The target was an ester cyclase from Actinomycetes. Its binding site was made mostly of loops, including the hydrophobic tail of the chain, with smaller contributions from helices and strands.

Target sequence: MTATVNERPAGSGAQEHNDSGVREHNNSGVQERNKEIALACAAAWNRWELDGIFTHWSPDIRHFSEDRPVDTEQMAAAMRGGLAAFPDLHLDVRSIVAEGDRVILRITVTATHLGEFLGKAPTGKKVSWFMLEELQFNDAGQIIEHHDVFNYLPMLKELGLVAADVL

Starting binder, a 67-residue miniprotein: MEYEIRFYLDEDGDLVPEFEEGFSQEEFLTQFSLMEIINLFGPAFEELKAAKERGESPIIRVRVRVR

Structure prediction before any mutation:
């Protein structure tokens, strides 16, 4: 029984994800699952429901911001502080690609400075920045590594946290 | 190398980082990620707010190591 033919049990394998046919089909299904999880994390940000992100983190997740390691509790605290400072924060996913067990998103973020940030009282100013985010997944669909980079300097200048002519 | 940053609250209660001579804001921004800046500024601000509630106006000195 060479069920290899056309094992498109497919449409079904949502949560199982996950099988059948040739390696390439299985890899594609995993990459689509990983992209769906990444998009769900962005949507959770936009609903201010950080638990919808943390639930996807493996217990041993490693975080990196600008290629510098960040402890998981520090990352979670910074994420909560970010939503408190920018409660209307919105992530606009401009592109998403997957290769192997990794997903990269290019995102534009918009927000209004409505809470304390870096020791500065809210200014009411609108700010924006762009970012790249890379997520690496294990076979169970948990995120095991998180990397980000973003151009925050214009935001800091707009908020008066750095001099307008720096850099 | 290590540098000192002095933190205090201004008249409006905002956190002010004061960099020692020879350690510019530009150098600081090129040496530290935003996440590192958040983790440095947050505790300093909370400590200064607590001191202000006690009627104190301290200056908090933090030493940072650059790459």

The binder's second strand lay along the target's loop at Gly119 and Lys120. Its first helix met the target's tail, from Leu161 to Leu167, and its second helix ran past the target's Glu66, Arg68, Leu118, Phe150 and Tyr152.

All structures and binding outcomes here were computed predictions, not measurements. Each step made replacements in the template, meaning the best binder so far, and was compared with it.

## Step 1: positions 34 and 45

For leucine 34 to methionine with phenylalanine 45 to tyrosine, the model expected binding to hold. In the second helix, Leu34 had packed against the target's Phe150 and Tyr152, with backbone hydrogen bonds to Glu66 and Tyr152. Methionine lost the Tyr152 bond but also reached the target's Leu118 and Leu156, while the binder's Ile38 left Leu118. Tyr45, like phenylalanine, rested on the target's Glu116 and Gly119. Gains and losses apparently balanced, and the template stayed.

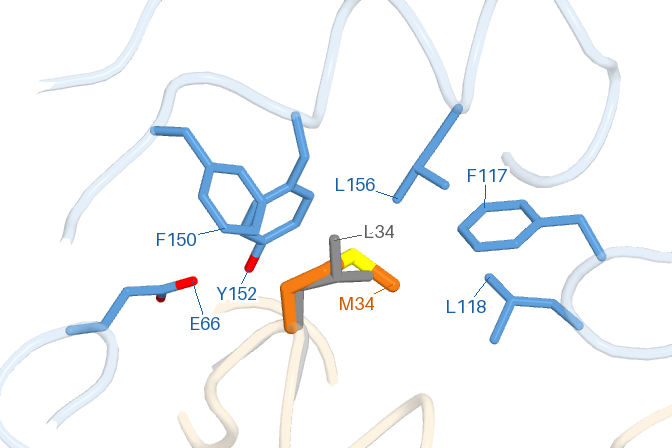
Leucine 34 to methionine near the target's Leu118, Phe150, Tyr152 and Leu156, with the old side chain gray, the new one orange and target residues blue. Throughout, dashed lines are the polar contacts of just the one model drawn; the discussion ignores those that don't recur across predictions.

## Step 2: positions 25 and 37

With glutamine 25 to valine and isoleucine 37 to aspartate, predicted binding went down sharply, and no reliable complex emerged. In the first helix, Gln25 had hydrogen-bonded to the target's backbone at Leu161 and Ala163, which a valine side chain cannot do. Aspartate put a charge where Ile37 had covered the target's Leu118. Either could have been responsible, and neither was kept.

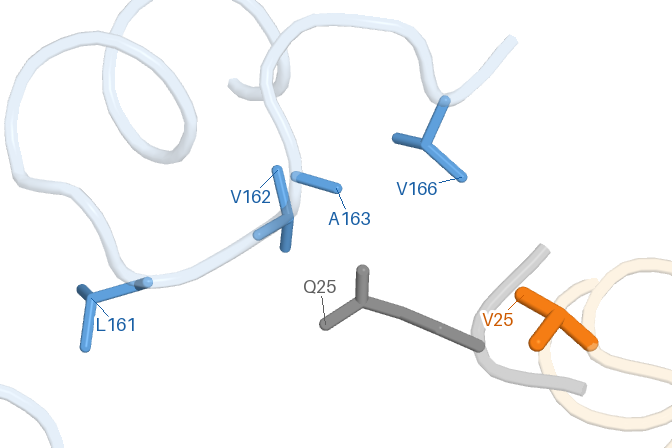
Glutamine 25 to valine, overlaid on the template's pose, beside the target's Leu161, Val162 and Ala163.

## Step 3: positions 14 and 34

The replacements were aspartate 14 to histidine and leucine 34 to asparagine, and the modelled hold on the target became far looser. The binder could not be placed with confidence. Histidine gave up the charge behind Asp14's salt bridge to the target's Lys120, and polar asparagine probably suited the target's Phe150 and Tyr152 rings poorly. Both were dropped.

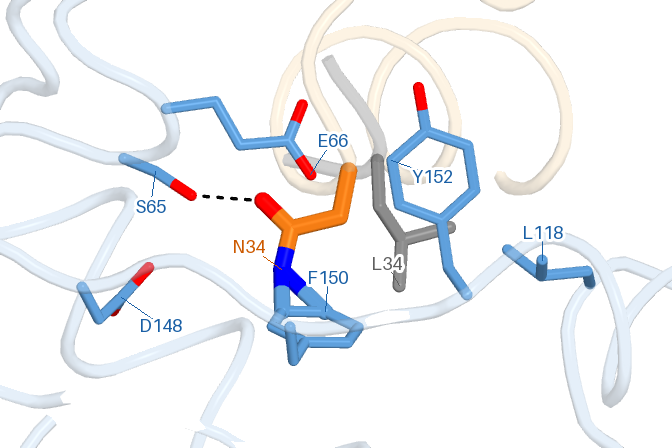
Leucine 34 to asparagine near the target's Glu66, Phe150 and Tyr152.

## Step 4: positions 34 and 36

Leucine 34 to glycine and glutamate 36 to asparagine were flagged for a steep fall in predicted affinity. With no dependable pose, I could reason only from the template. Glycine removed the side chain lying on the target's Phe150 and Tyr152, and neutral asparagine could not reproduce Glu36's salt bridge to the target's Arg68. The template stood.

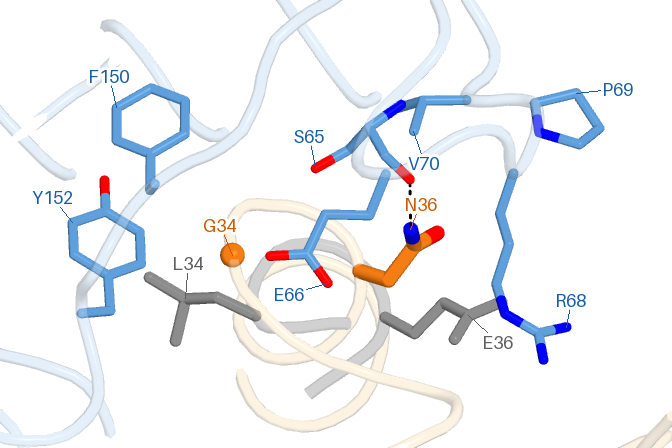
Leucine 34 to glycine and glutamate 36 to asparagine, with the target's Arg68, Phe150 and Tyr152.

## Step 5: positions 34 and 36

Leucine 34 to tyrosine with glutamate 36 to lysine seemed to hurt predicted binding badly, leaving the docking uncertain. Lysine put a positive charge where glutamate had paired with the target's Arg68, a likely repulsion. Tyrosine brought a hydroxyl to leucine's hydrophobic patch, where it may have lacked a partner. The pair was discarded.

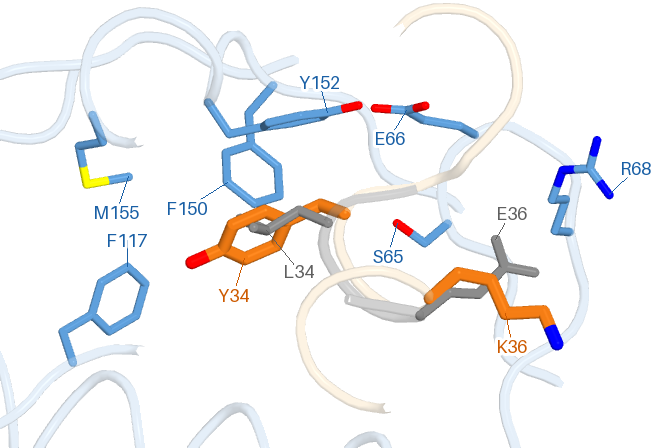
Leucine 34 to tyrosine and glutamate 36 to lysine, near the target's Arg68, Phe150 and Tyr152.

## Step 6: positions 31 and 37

Adding glutamine 31 to glutamate and isoleucine 37 to lysine was expected to make binding weaker. Residue 31, in the first helix, kept its backbone hydrogen bond to the target's Arg68, but Lys37 only grazed Leu118, the target residue isoleucine had covered. The binder shifted, gaining contacts through Thr30, Leu34 and Ile38 while losing some with the target's Val162, Ala163 and Val166. I suspected the poorer hydrophobic fit at 37, though it was not isolated. Neither was retained.

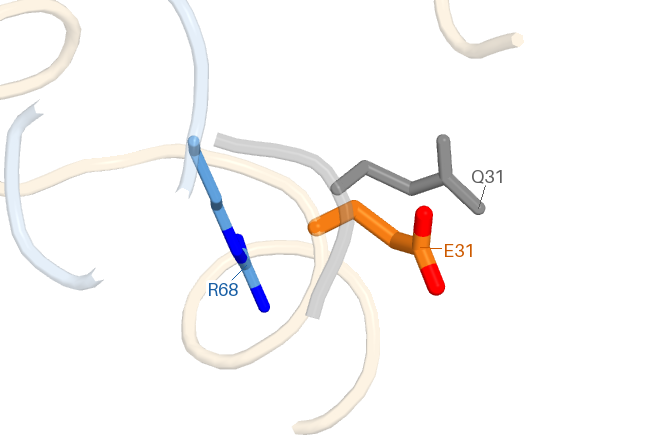
Glutamine 31 to glutamate beside the target's Arg68, with the old binder overlaid on the new pose.

## Step 7: positions 34 and 41

For leucine 34 to tyrosine with phenylalanine 41 to arginine, the model expected binding to fall a long way, and it found no convincing pose. Phe41, in the second helix, had packed on the target's Leu118, an unlikely partner for a charged group. Tyrosine again replaced the leucine facing the target's aromatic rings, so the blame could not be divided. The template was unchanged.

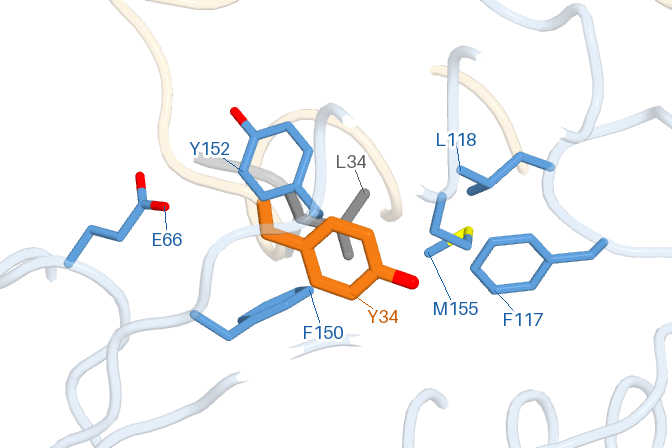
Leucine 34 to tyrosine among the target's Phe117, Leu118, Phe150 and Tyr152.

## Step 8: positions 13 and 33

When glycine 13 to glutamine and serine 33 to valine were applied, predicted binding dropped steeply, with no trustworthy placement. Gly13, in the second strand, had merely brushed the target's Gly119. Ser33 had touched the target's Glu66 from the loop just before the second helix. Serine often caps a helix and glycine allows unusual backbone angles, so the binder's own shape may have suffered. Both were set aside.

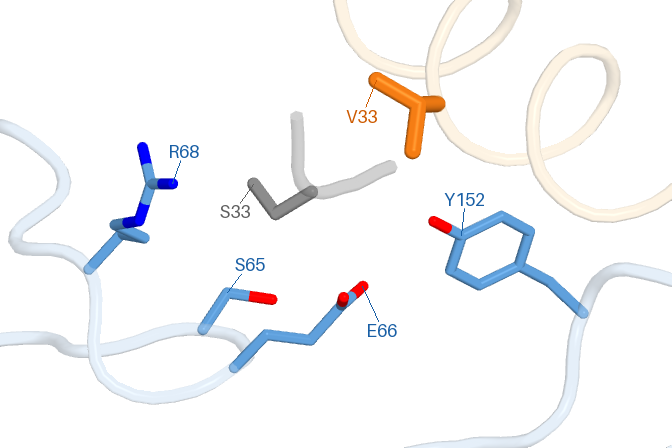
Serine 33 to valine, superposed on the template's pose, near the target's Ser65, Glu66 and Arg68.

## Step 9: positions 36 and 38

The changes were glutamate 36 to isoleucine and isoleucine 38 to leucine, and the predicted grip was much looser. No arrangement was credible. Isoleucine could not form the salt bridge to the target's Arg68, which looked the likelier cause, although leucine's different branching might also have disturbed packing on the target's Leu118. Neither went forward.

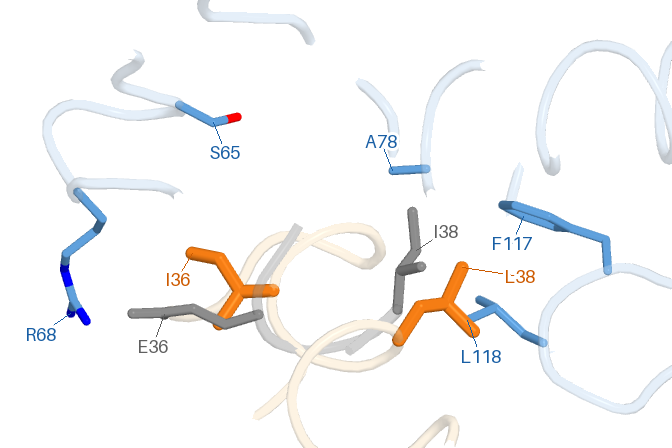
Glutamate 36 to isoleucine and isoleucine 38 to leucine, laid over the template's pose, with the target's Arg68, Ala78 and Leu118.

## Step 10: positions 34 and 41

Leucine 34 to tyrosine and phenylalanine 41 to asparagine came back with predicted affinity far down and the pose unresolved. Small, polar asparagine presumably could not cover the target's Leu118 as the ring had. Tyr34 had now accompanied large losses with three different partners, which made it suspect without isolating it. The template remained.

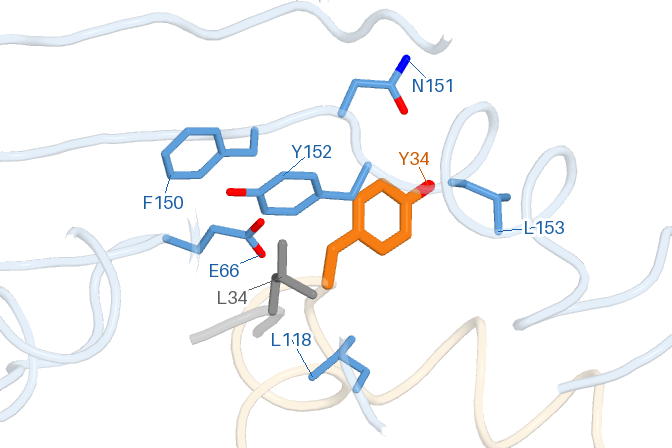
Leucine 34 to tyrosine beside the target's Phe150, Tyr152 and Leu153.

## Step 11: positions 36 and 45

Glutamate 36 to asparagine with phenylalanine 45 to leucine appeared to hurt modelled binding severely. Leu45 still rested on the target's Glu116 and Gly119, but Asn36 lost the salt bridge and only skimmed the target's Arg68, Pro69 and Val70. The binder also lost its contacts with Val166 and Leu34's hydrogen bond to Glu66. New contacts, including a salt bridge from its Lys49 to the target's Glu116, evidently did not compensate. This pointed toward position 36, and both replacements were dropped.

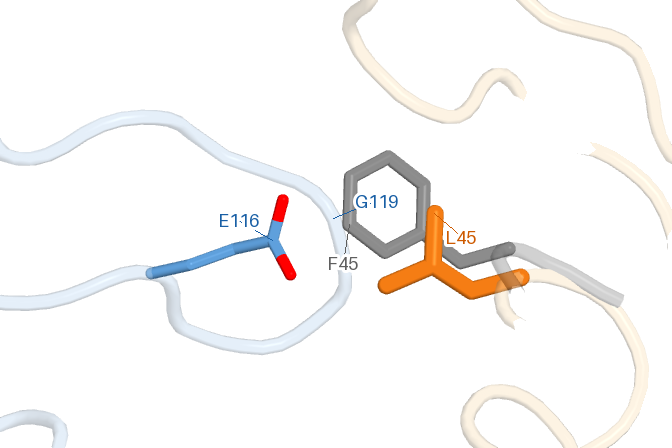
Phenylalanine 45 to leucine against the target's Glu116 and Gly119.

## Step 12: positions 33 and 38

Introducing serine 33 to tyrosine and isoleucine 38 to tryptophan was predicted to make binding much weaker, and the complex was too uncertain to interpret. Large rings replaced smaller side chains that had touched the target's Glu66 and Leu118, respectively. Both sites may have needed their original shapes, and the template was kept.

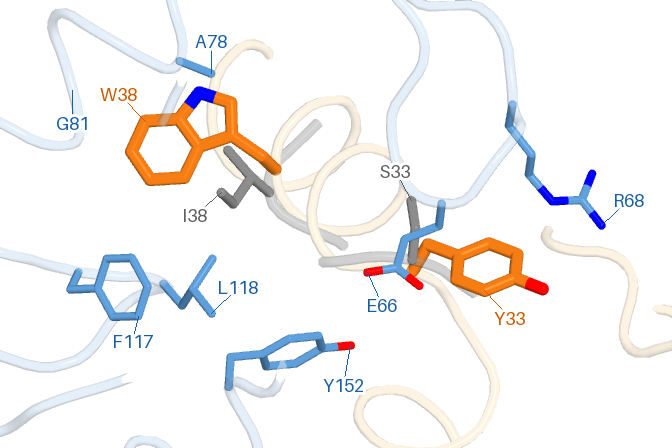
Isoleucine 38 to tryptophan and serine 33 to tyrosine, near the target's Glu66, Ala78, Leu118 and Tyr152.

## Step 13: positions 31 and 67

For glutamine 31 to phenylalanine with arginine 67 to glutamate, the model expected binding to fall. Phe31 preserved the backbone hydrogen bond to the target's Arg68, and the binder's last residue, 67, made no lasting contact in either form. Elsewhere, Leu29 lost the target's Val166 and Thr30 lost Leu167. That looser hold on the tail may have mattered, but the local contacts did not explain it. Neither was adopted.

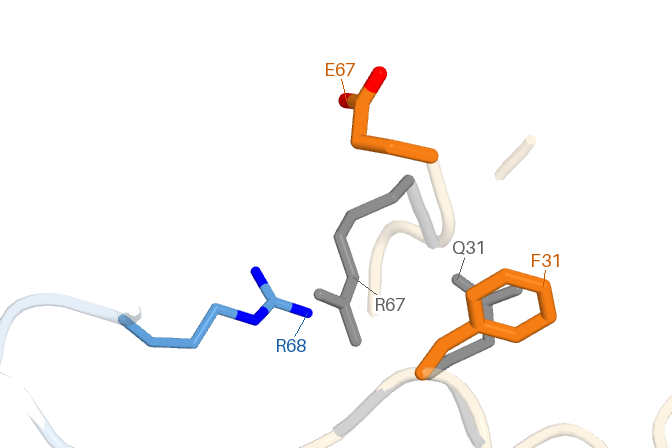
Glutamine 31 to phenylalanine and arginine 67 to glutamate, with the target's Arg68.

## Step 14: positions 34 and 67

With leucine 34 to valine and arginine 67 to glutamate, computed binding went far down. Val34 still touched the target's Phe150 and Tyr152 and bonded to Glu66, while Glu67 stayed clear of the target. The backbone bond to Tyr152 disappeared, but methionine had lost that without penalty. More plausibly, valine was too short to fill the space, though Glu67 may have contributed. The template stayed.

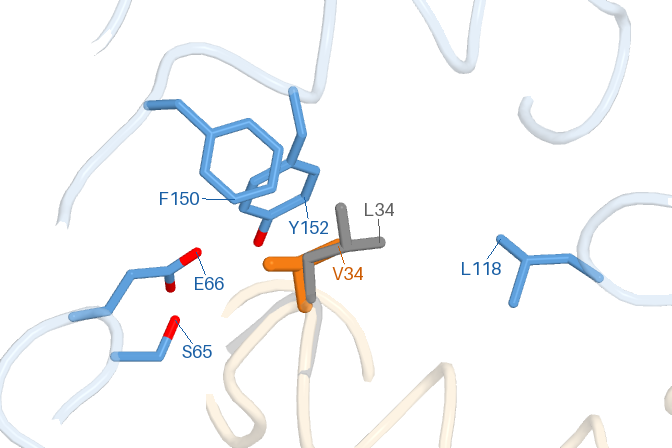
Leucine 34 to valine facing the target's Glu66, Phe150 and Tyr152.

## Step 15: positions 25 and 39

The replacements were glutamine 25 to glutamate and asparagine 39 to glutamate, and the modelled hold became tighter. Glu25 kept the packing on the target's Val162 and the hydrogen bond to Ala163's backbone. It lost the bond to Leu161, consistent with a carboxylate accepting hydrogen bonds but not donating them. Glu39, in the second helix, touched the target's Gln74 as before, and Met35 lost the target's Met75. These contacts did not account for the gain. Both replacements entered the template.

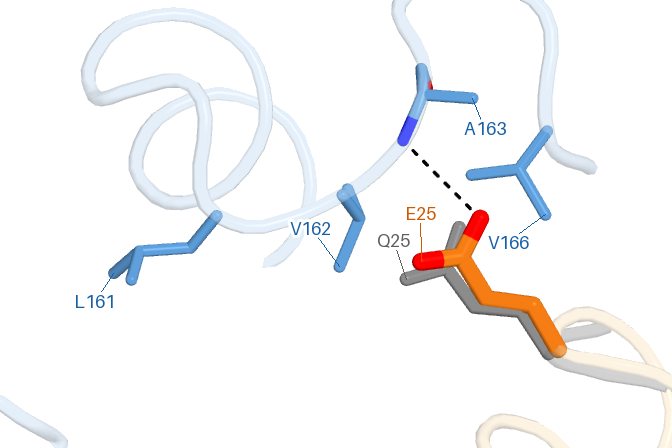
Glutamine 25 to glutamate beside the target's Leu161, Val162, Ala163 and Val166.

## Step 16: positions 36 and 38

Glutamate 36 to aspartate and isoleucine 38 to tyrosine were flagged for a large drop in predicted affinity, without a secure pose. Aspartate kept the charge but may have been too short to reach the target's Arg68. Tyrosine, like leucine and tryptophan earlier, altered the shape presented to the target's Leu118. Neither was carried forward.

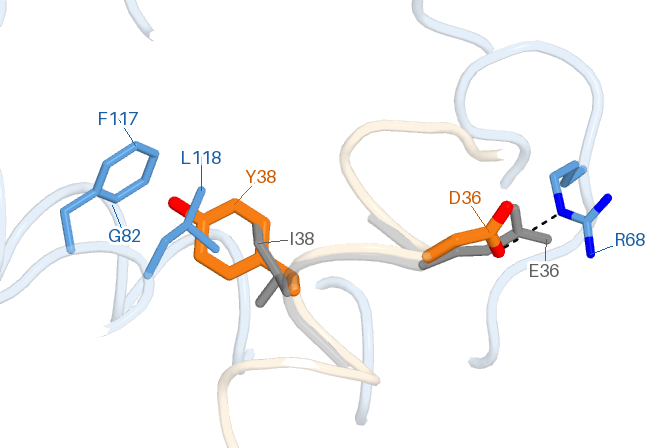
Isoleucine 38 to tyrosine and glutamate 36 to aspartate, near the target's Arg68, Phe117 and Leu118.

## Step 17: positions 3 and 26

Tyrosine 3 to arginine with glutamate 26 to alanine seemed to help predicted binding. Residue 3, in the first strand, had no persistent target contact before or after. Ala26 packed on the target's Leu167, as glutamate had, and neighbouring Glu25 gained contact with Val166. A small, uncharged, helix-favoring residue may have suited the hydrophobic tail better, although Arg3 could have acted indirectly. Both joined the template.

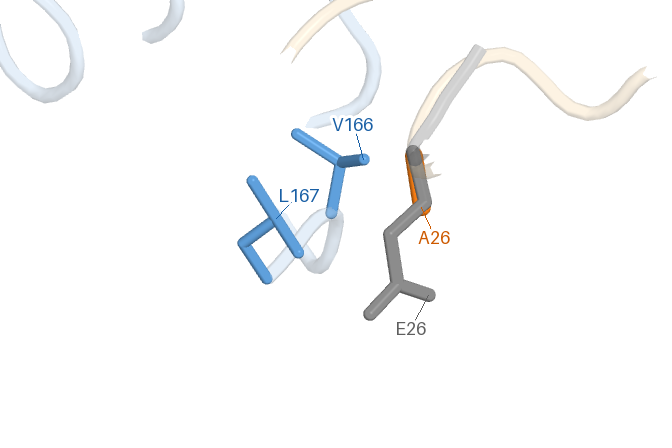
Glutamate 26 to alanine next to the target's Val166 and Leu167.

## Step 18: positions 35 and 42

Adding methionine 35 to histidine and glycine 42 to valine, both in the second helix, was expected to make binding little different. His35 kept methionine's contacts with the target's Ser65 and Val70 and exchanged Ala78 for Met75, apparently an even trade. Residue 42 did not steadily engage the target in either form. The template was left as it was.

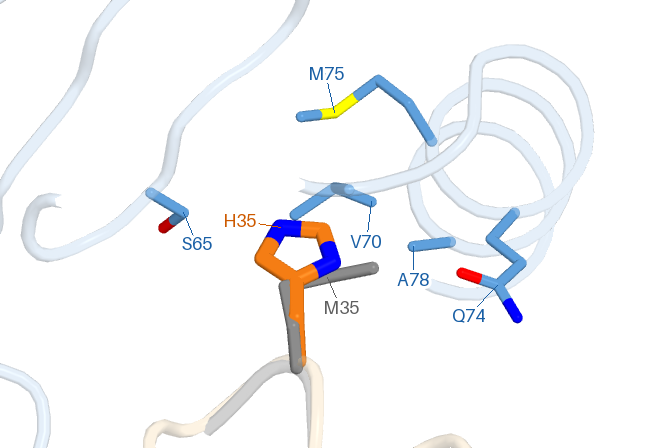
Methionine 35 to histidine among the target's Ser65, Val70, Met75 and Ala78.

## Step 19: positions 34 and 35

For leucine 34 to phenylalanine with methionine 35 to histidine, the model expected binding to stay about level. Phe34 kept the target's Glu66, Phe150 and Tyr152 and added Phe117, though the hydrogen bond to Tyr152 and Ile38's contact with Leu118 were lost. His35 made the same trade as before. A ring evidently could fit at 34, suggesting that tyrosine's difficulty lay in its hydroxyl or its accompanying replacements. Neither change was kept.

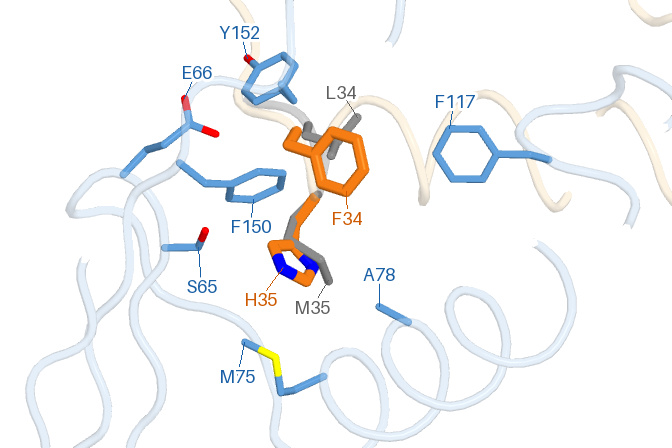
Leucine 34 to phenylalanine and methionine 35 to histidine, with the target's Met75, Phe117, Phe150 and Tyr152.

## The resulting binder

The best design came from step 17 and carried Arg3, Glu25, Ala26 and Glu39. It was predicted to bind better than the starting binder, with a confidently modelled interface.

Final sequence: MEREIRFYLDEDGDLVPEFEEGFSEAEFLTQFSLMEIIELFGPAFEELKAAKERGESPIIRVRVRVR

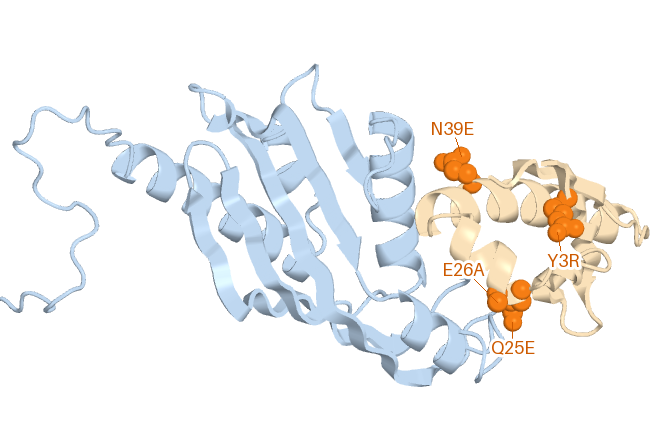
The final complex, with the target pale blue, the binder pale orange and side chains differing from the start as orange spheres.

## What this target wanted

Because replacements came in pairs, preferences at single positions remained inferences. The predictions favored a substantial hydrophobic side chain at binder position 34, against the target's Phe150 and Tyr152. Leucine, methionine and phenylalanine served, whereas glycine, valine, asparagine and tyrosine accompanied large losses. They also favored glutamate at 36, paired with the target's Arg68, since every alternative, even aspartate, appeared in a much poorer design.

Around the target's Leu118, the predictions favored keeping Ile37, Ile38 and Phe41, avoiding polar or charged residues at 37 and 41 and reshaped or larger ones at 38. The binder's Asp14 and Leu15 held the adjoining loop through a salt bridge to Lys120 and a backbone bond to Gly119. Gly13, Gln31, Ser33 and Arg67 also looked best left alone, while histidine at 35 and tyrosine at 45 were tolerated.

Along the target's tail, the predictions favored a hydrogen-bond acceptor at binder position 25 and uncharged packing from Ala26, Leu29 and Thr30. Predicted binding improved when Glu25 came with Glu39 and Ala26 with Arg3, all with the central hydrophobic contacts and the Arg68 salt bridge intact.